Researcher: The target is MORN repeat-containing protein 2.
Target sequence: MPAPPVLKGVYIFPNGDRYDGEYVMIDGNLQRNGYGTHTTPDGHRYEGQWIADRMLGKGCLTHPSGASYDGEFMDNKFHGRGKYSWPDGSYVMCNFNDNLLNGQGTYVDPRGQAWVGNFNKLQANNLRFVLNMKT
Starting binder sequence: SNDFYDYIKHGGFFAMIQLGIFFVHMAILLMRLKNPEEANVDFDEVEETLELWKKLLDKYPDEEFKKAYEELKKEYDKYIQ

The two are predicted to dock like this:
């Protein structure tokens, strides 16, 4: 089967979600594919790469709370290198696997204090408090 | 059908990301609970978080999320008992 043409435009989903970007039409259905921005009425926003209607590749997800994830995605999940930030200025930088923290990472709290170590799913091992003085 | 999976599948295009957000938050809270004096842990905030997740679990049961909730609850109970 020949590959469908890649189109670009704005689509409003029945639930009020909005997609602005690259897509293809498969059997009368829109499939997000390429670079695009998806927003929801309650304030979720993803801007980045799409393959086969899934977030895959580099992107930035913003939650209505103001929290955000900037990094890599696979199959609609945090995957690869990424930075998850909270509105209070805290953040974690780590590799992610299937939405879970995985590997060497750094958590920086709202006061700028850093914790460096290894994350394995919901566990953190060999964390070392590092005094991180603002200059 | 499984109500939690129906919620995820019908929660829009960001449902799997909501799980990711919960897991990141849970991992950081657990890390802070294991180091409460150095991490400046707000136990009222942890308690409120646990109550929210318990309500979500009661409405949308899921074994993986339940296990994560129980681990966080176990660590929290060590500090309030």
């Amino acid at each position: 089967m020949p590959a469908p043409p890649v189109l670009k435009g704005v689509y409003i989903f029945p639930n009020g979600d909005r997609y602005d970007g690259e897509y293809v039409m498969i059997d009368g259905n829109l499939q997000r594919n390429g670079y695009g921005t998806h927003t929801t009425p309650d304030g979720h926003r993803y801007e980045g790469q799409w393959i086969a209607d899934r977030m895959l590749g580099k992107g930035c997800l913003t939650h209505p709370s103001g929290a955000s994830y900037d990094g890599e995605f696979m199959d609609n999940k945090f995957h690869g290198r990424g930075k998850y930030s909270w509105p209070d200025g805290s953040y974690v930088m780590c590799n992610f696997n299937d939405n879970l923290l995985n590997g060497q990472g750094t958590y920086v709290d709202p006061r700028g204090q850093a914790w460096v170590g290894n994350f394995n799913k919901l566990q953190a091992n060999n964390l070392r408090f590092v005094l991180n003085m603002k200059t | 059908s499984n109500d939690f999976y129906d919620y995820i599948k019908h929660g829009g295009f960001f449902a799997m990301i909501q799980l990711g957000i919960f897991f990141v938050h849970m991992a950081i809270l657990l890390m802070r609970l294991k180091n409460p004096e150095e991490a400046n842990v707000d136990f009222d905030e942890v308690e409120e978080t646990l109550e929210l997740w318990k309500k979500l679990l009661d409405k949308y049961p899921d074994e993986e999320f339940k296990k994560a909730y129980e681990e966080l609850k176990k660590e929290y109970d060590k500090y309030i008992q």
Structures and outcomes here are all computed, so any change in binding is a forecast, not something measured. First step: Ile28Thr, in the binder's second helix. How does this swap change affinity for the target?

Modeller: It probably lowers it, and by a lot. In the working design, binder Ile28 nestles among target Trp86, Val92, Tyr107 and Phe119, a thoroughly greasy set of neighbours. The model finds no reliable pose for the threonine version, so its new contacts can't be read. A likely reason is that threonine is smaller and carries a polar hydroxyl where the target offers mostly hydrophobic surface. Ile28 stays.

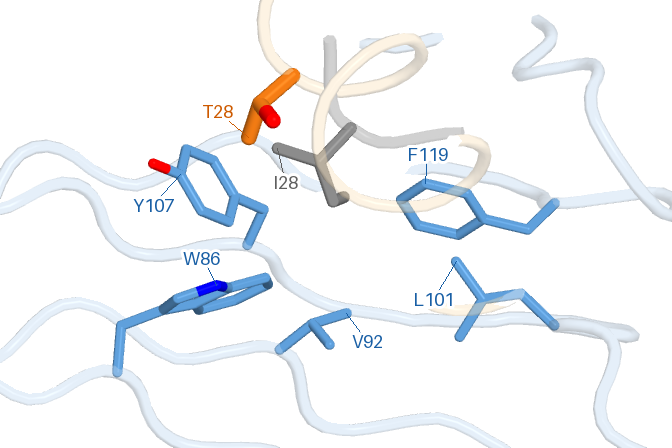
Ile28Thr, laid onto the earlier design's pose, with the old side chain in gray, the new one in orange and target residues including Trp86, Val92, Tyr107 and Phe119 in blue. In every panel, a dashed line is a polar contact in that particular model; the text follows the consensus of the predictions, so the two can differ.

Researcher: Next comes Arg32His, further along the same binder helix. Would swapping the working design for the Arg32His variant improve our hit against the target?

Modeller: No, a setback is predicted, though not an extreme one. Binder Arg32 makes only light contact with target Tyr107, and the histidine variant gives no pose firm enough to interpret. Histidine is shorter and usually less charged than arginine, but with so little contact to begin with, the interface doesn't really explain the loss. Arg32 is kept.

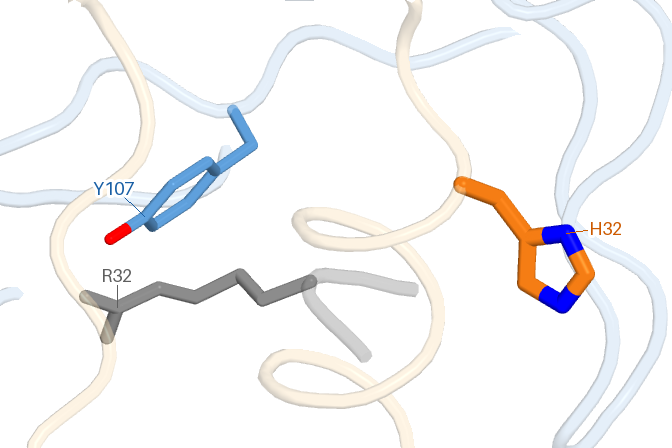
Arg32His, laid onto the earlier design's pose, beside target Tyr107.

Researcher: Now three swaps together: Phe13Tyr in the second helix, Asn40Asp in the loop after it, and Ala68Glu in the fourth helix. Might this variant be expected to bind the target more poorly?

Modeller: Yes, much poorer binding is expected. Before the change, binder Phe13 lies against target Arg32 and His38, Asn40 against target Arg111, and Ala68 against target Leu122. None of the three replacements can be placed with confidence. Glutamate's charge looks ill suited to a spot facing a leucine, but that is an inference, and the step can't say which swap does the damage. All three are dropped.

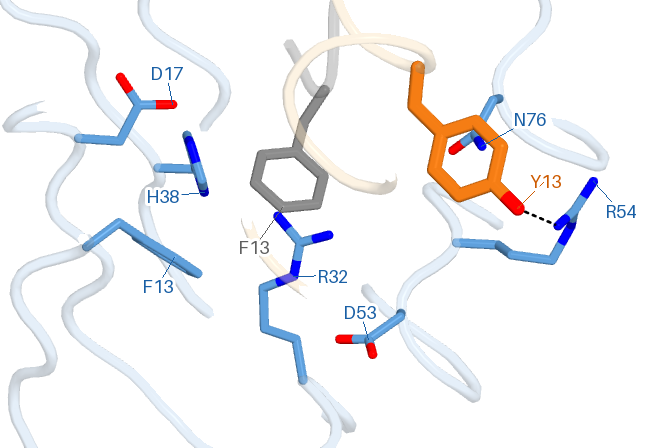
Phe13Tyr near target residues including Arg32, His38 and Asn76.

Researcher: Another trio: Asp3Ser in the loop at the start of the binder, Asn40Asp again, and Thr49Ala in the third helix. How does this set change affinity for the target?

Modeller: It probably lowers it, by a clear margin. Binder Asp3 and Thr49 have no lasting contact with the target in the working design; only Asn40 does, against target Arg111. The variant's pose is too uncertain to read. An aspartate facing an arginine looks sensible on charge alone, so the contacts leave this result unexplained, and the three swaps can't be separated. The working design is still the starting one.

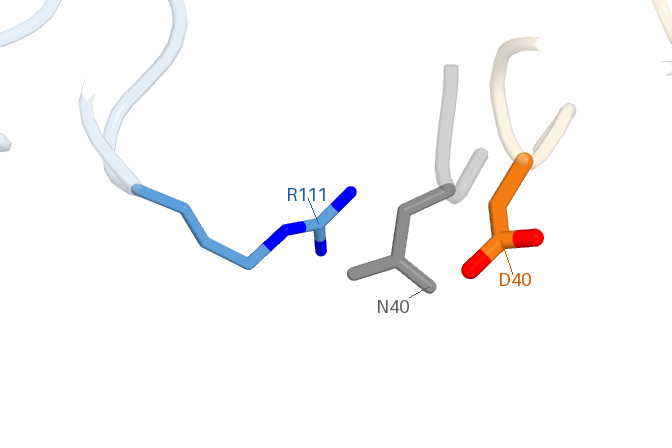
Asn40Asp beside target Arg111.

Researcher: Back to position 13 in the second helix, with Phe13Val alone. Would swapping the working design for this variant improve our hit against the target?

Modeller: Yes, an improvement is predicted. Binder Phe13 rests on target Arg32 and His38; Val13 keeps His38, gives up Arg32 and reaches target Trp50. Elsewhere, binder Gln18 gains a hydrogen bond to target His44. Perhaps the smaller side chain simply fits more easily here while staying hydrophobic. Phe13Val is carried forward.

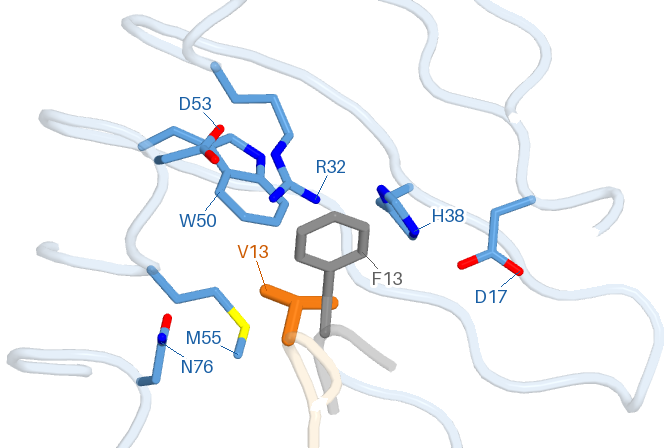
Phe13Val among target residues including Arg32, His38, Trp50 and Met55.

Researcher: With Val13 in place, consider Leu30Tyr, also in the second helix. Might this variant be expected to bind the target more poorly?

Modeller: Yes, and the predicted drop is large. Binder Leu30 only grazes target Leu122, and the tyrosine version yields no trustworthy pose. Tyrosine is bulkier and brings a hydroxyl, which may be unwelcome, yet such a slight contact doesn't account for a loss of this size. Leu30 remains.

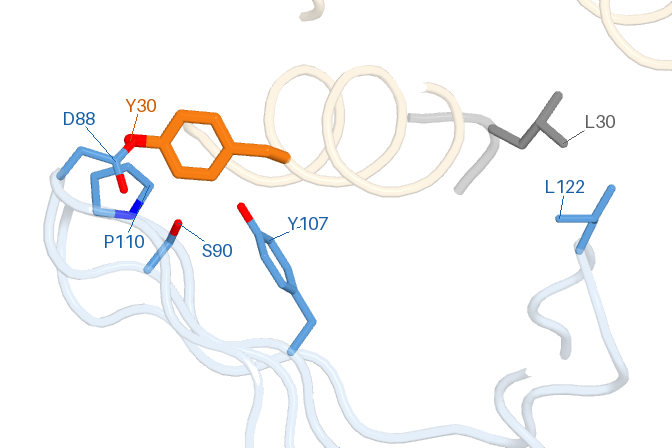
Leu30Tyr, laid onto the earlier design's pose, near target residues including Tyr107 and Leu122.

Researcher: What about Phe14Leu, next to the new valine? How does this swap change affinity for the target?

Modeller: It probably lowers it severely. Binder Phe14 is well buried in the working design, touching target His38, Thr40, His44, Tyr46, Met55 and Leu61. With leucine, no dependable pose emerges. Leucine is still hydrophobic, so the likely cost is the lost size and aromatic ring, which had been filling space among those residues. Phe14 is retained.

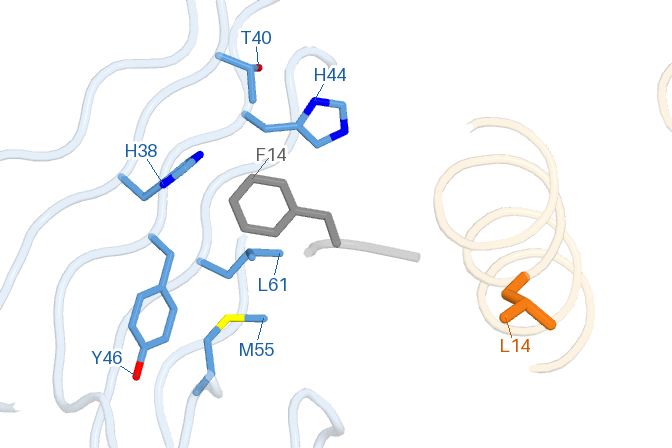
Phe14Leu, laid onto the earlier design's pose, with target His38, Thr40, His44, Tyr46, Met55 and Leu61.

Researcher: Then Lys34Ala, towards the end of the second helix. Would swapping the working design for this variant improve our hit against the target?

Modeller: No, a major setback is predicted. In the working design, binder Lys34 has just a slight contact with target Ala124, though in the starting design it was hydrogen-bonded to target Gln123. The alanine variant can't be posed reliably. Alanine removes both the charge and the long chain, so any polar contact of that kind would no longer be possible; whether that is the cause is uncertain. Lys34 stays.

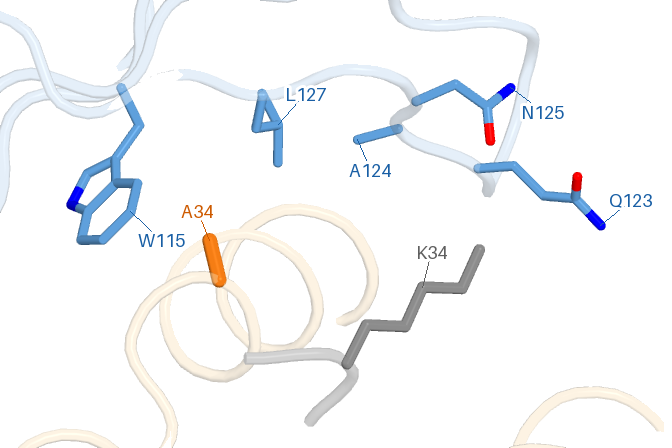
Lys34Ala, laid onto the earlier design's pose, near target residues including Gln123 and Ala124.

Researcher: Position 13 once more, this time Val13Tyr. Might this variant be expected to bind the target more poorly?

Modeller: Yes, far poorer binding is expected. Binder Val13 sits against target His38 and Trp50, and the model can't settle the tyrosine in a believable pose. Tyrosine is much larger than valine and adds a hydroxyl, so crowding is a plausible reason. Here the swap stands alone, which makes tyrosine's poor showing at this position clearer than in the earlier trio. Val13 is kept.

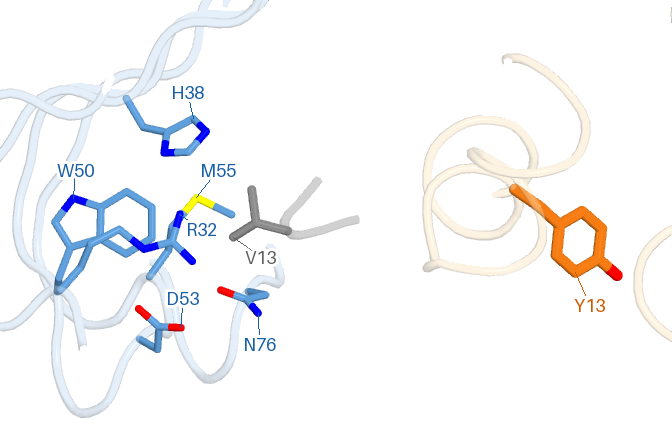
Val13Tyr, laid onto the earlier design's pose, near target residues including His38, Trp50 and Met55.

Researcher: Arg32 again, now as Arg32Leu. How does this swap change affinity for the target?

Modeller: It probably leaves it about unchanged. Binder Arg32 has a faint contact with target Tyr107, and Leu32 has much the same. Losing the positive charge seems to matter little, which fits a side chain at the margin of the interface. With no gain to bank, the working design keeps Arg32.

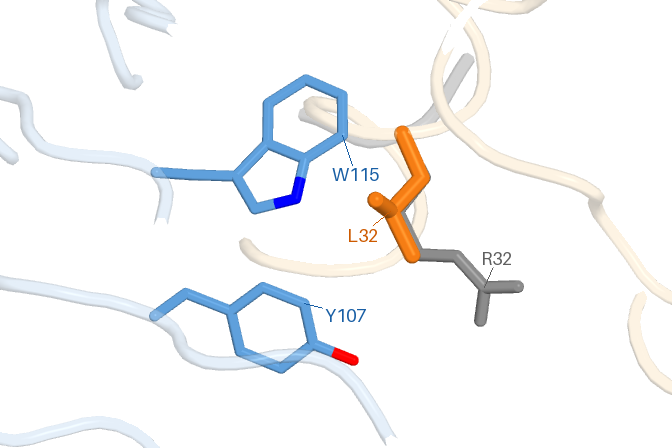
Arg32Leu near target Tyr107 and Trp115.

Researcher: Three swaps at once: Met16Gln and His25Asn in the second helix, with Asn40Asp in the following loop. Would swapping the working design for this variant improve our hit against the target?

Modeller: No, a clear setback is predicted. The whole pose shifts. Binder Met16 had rested on target Lys77, with its backbone hydrogen-bonded to target Asn99; Gln16 lies against target His63 instead. His25 had made contacts and hydrogen bonds with target Tyr84 and Trp86, while the Asn25 side chain now bonds to the backbone of target Leu122. Asp40 gains a salt bridge with target Arg111 and contacts with Gln113, but sits near the like charge of target Asp109. Gln18 also loses its bond to target His44. The new polar contacts evidently don't make up for the rest, and no single swap can be blamed. None is carried forward.

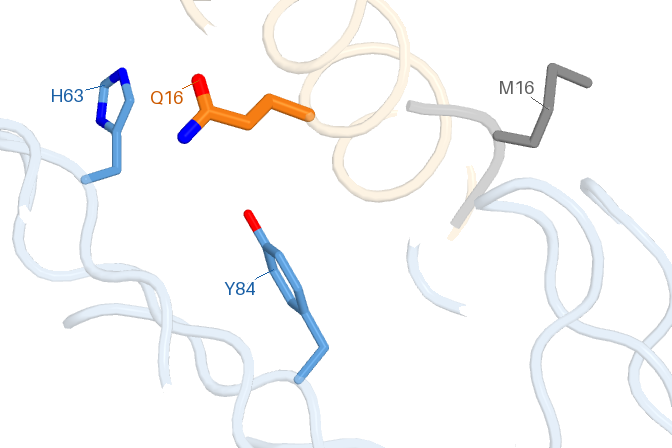
Met16Gln, with the old binder laid onto the new pose, near target His63 and Tyr84.

Researcher: Met16Gln returns in different company: Glu38Lys in the loop after the second helix and Glu64Lys in the fourth helix. Might this variant be expected to bind the target more poorly?

Modeller: No; it should bind better. Binder Gln16 keeps the backbone hydrogen bond to target Asn99 and the contact with Lys77, and adds Asn76. Position 38 stays against target Trp115 as glutamate becomes lysine. Glu64 had no steady partner, whereas Lys64 forms a salt bridge with target Asp98. That pairing of opposite charges is an appealing explanation, but the three swaps arrive together, so the credit can't be divided. All three join Val13 in the working design.

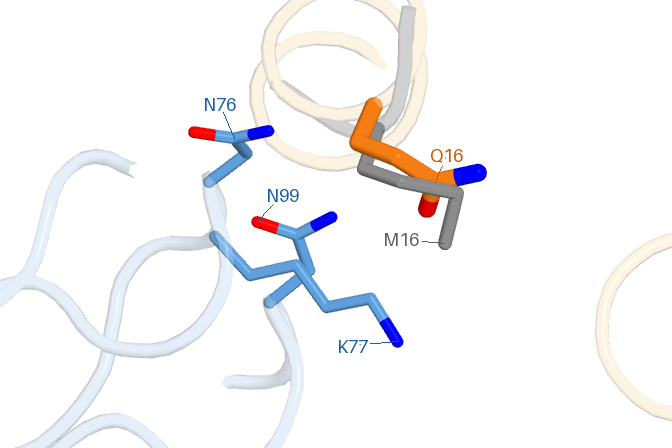
Met16Gln beside target Asn76, Lys77 and Asn99.

Researcher: Now His25Asn by itself, in the second helix. How does this swap change affinity for the target?

Modeller: It probably raises it, and substantially. Binder His25 makes only passing contact with target Trp86 in the current pose; Asn25 lies firmly against that tryptophan and hydrogen-bonds to it. Val13 loses its contact with target Trp50, evidently an affordable cost. The smaller, polar asparagine seems to suit this spot, at least in the present background. His25Asn is carried forward.

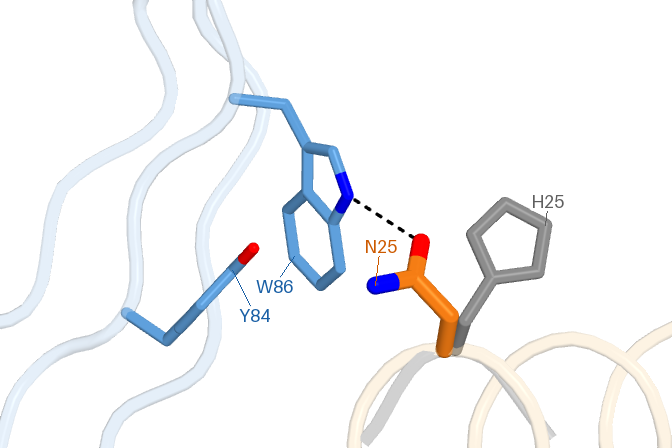
His25Asn beside target Tyr84 and Trp86.

Researcher: Leu30 comes up again, as Leu30Lys. Would swapping the working design for this variant improve our hit against the target?

Modeller: No, a severe setback is predicted. As before, binder Leu30 has only a slight contact with target Leu122, and the lysine variant has no pose worth reading. Putting a charge in place of a hydrophobic side chain beside a leucine is a plausible fault, though the thin contact can't explain the full size of the drop. Leu30 stays.

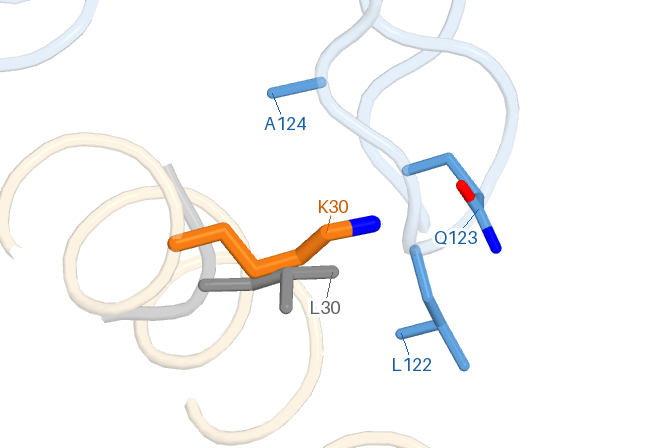
Leu30Lys, laid onto the earlier design's pose, near target Leu122, Gln123 and Ala124.

Researcher: The same Leu30Lys, now with Gln18Asn and Arg32Leu, all in the second helix. Might this variant be expected to bind the target more poorly?

Modeller: Yes, much poorer binding is expected, even though this pose can be read. Binder Asn18 hydrogen-bonds to target His44, where Gln18 had only brushed His44 and His63. Leu32 settles against target Trp115, and Ala27 picks up target Leu122. Against that, Gln16 loses target Asn76 and Ala39 loses Trp115. Lys30 has only faint contact with target Leu122 and Gln123. Leu30Lys also fares badly alone, so it may well weigh most here, but the trio doesn't prove it. All three are set aside.

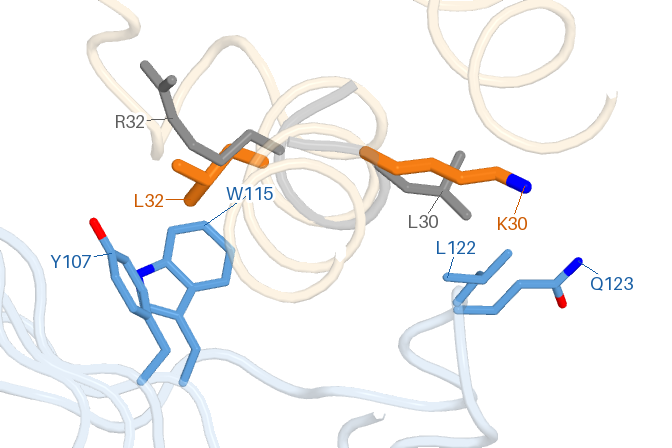
Leu30Lys and Arg32Leu near target Tyr107, Trp115, Leu122 and Gln123.

Researcher: One more combination: Gln18Asn and Leu30Lys in the second helix, plus Lys64Glu in the fourth, which undoes an earlier swap. How does this set change affinity for the target?

Modeller: It probably lowers it drastically. Binder Lys64 gives up its salt bridge with target Asp98, and Glu64 merely skims target Leu122. Asn18 and Lys30 both have weak contacts, the pose moves, and Val13 loses target Asn76. Trading an attractive charge pair for a glutamate that would repel Asp98 plausibly hurts, but Leu30Lys is present too, so the blame is shared. The working design keeps Gln18, Leu30 and Lys64.

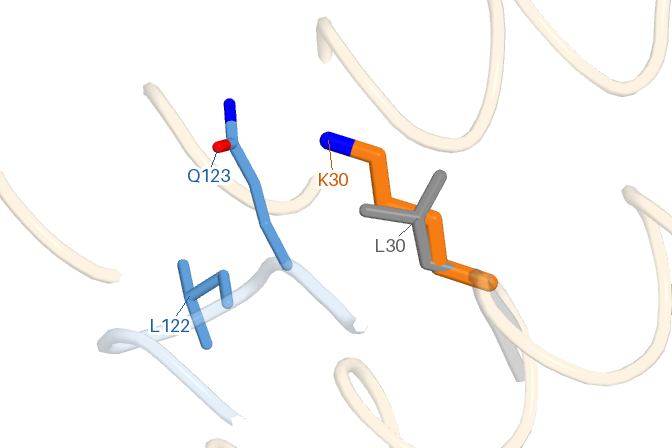
Leu30Lys beside target Leu122 and Gln123.

Researcher: And His10Glu, in the binder's first helix? Would swapping the working design for this variant improve our hit against the target?

Modeller: No, a large setback is predicted. Binder His10 has only a marginal contact with target Asn15, and the glutamate version gives no reliable pose. The swap introduces a negative charge, but nothing in the contacts explains so big a loss. His10 remains.

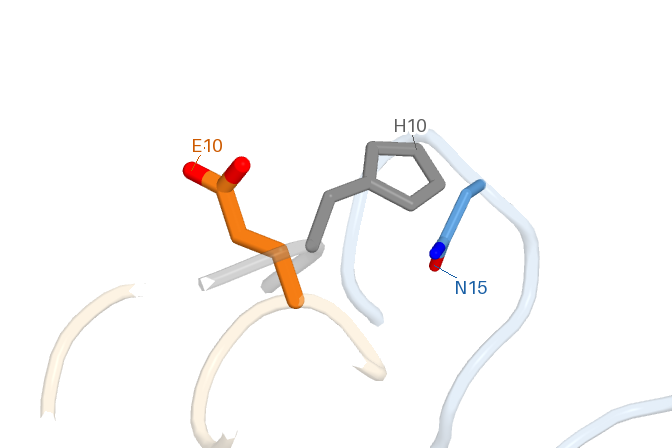
His10Glu, laid onto the earlier design's pose, beside target Asn15.

Researcher: That completes the steps. Which design comes out on top?

Modeller: The one carrying Phe13Val, Met16Gln, His25Asn, Glu38Lys and Glu64Lys, predicted to bind far better than the starting design.
Final binder sequence: SNDFYDYIKHGGVFAQIQLGIFFVNMAILLMRLKNPEKANVDFDEVEETLELWKKLLDKYPDEKFKKAYEELKKEYDKYIQ

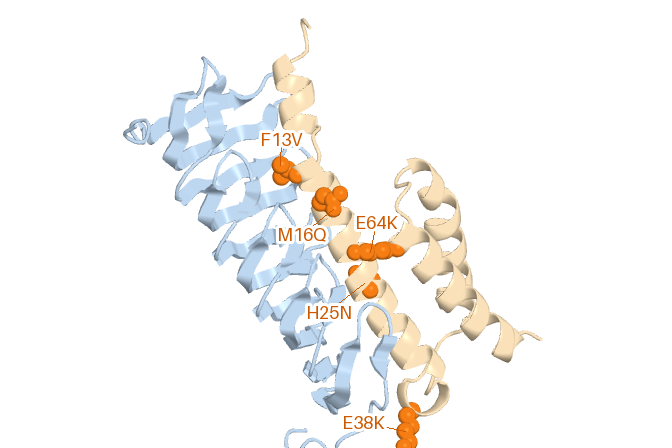
The whole final complex, with the target in pale blue, the binder in pale orange and the side chains that differ from the start as orange spheres.

Researcher: So what does this target want from a binder?

Modeller: The predictions favor a second helix with a hydrophobic face. Binder Phe14, Ile17, Ile21, Val24 and Ile28 run along a target surface built from residues such as Met55, Leu61, Phe78, Tyr84, Trp86 and Phe119. Position 14 favors phenylalanine over leucine, and position 28 isoleucine over threonine; the other three were never varied, so their importance is inferred from contacts alone. Position 13 favors a compact hydrophobic valine, with tyrosine best avoided.

Around that core, a few polar contacts look useful. Asparagine at 25 suits target Trp86, although it did not rescue the earlier trio. Lysine at 64 can pair with target Asp98, and glutamine at 16 is compatible with Asn76 and Lys77, but neither was tested alone.

Leu30, Lys34 and His10 are best left alone: their contacts are slight, yet every variant tried there is predicted to be much worse. Position 32 tolerates leucine by itself but not histidine. Asn40Asp appears only in losing combinations, so it earns caution, not a verdict. The broader lesson is to protect the hydrophobic core, add charge where the target offers its opposite, and not assume that a residue with few contacts is free to change.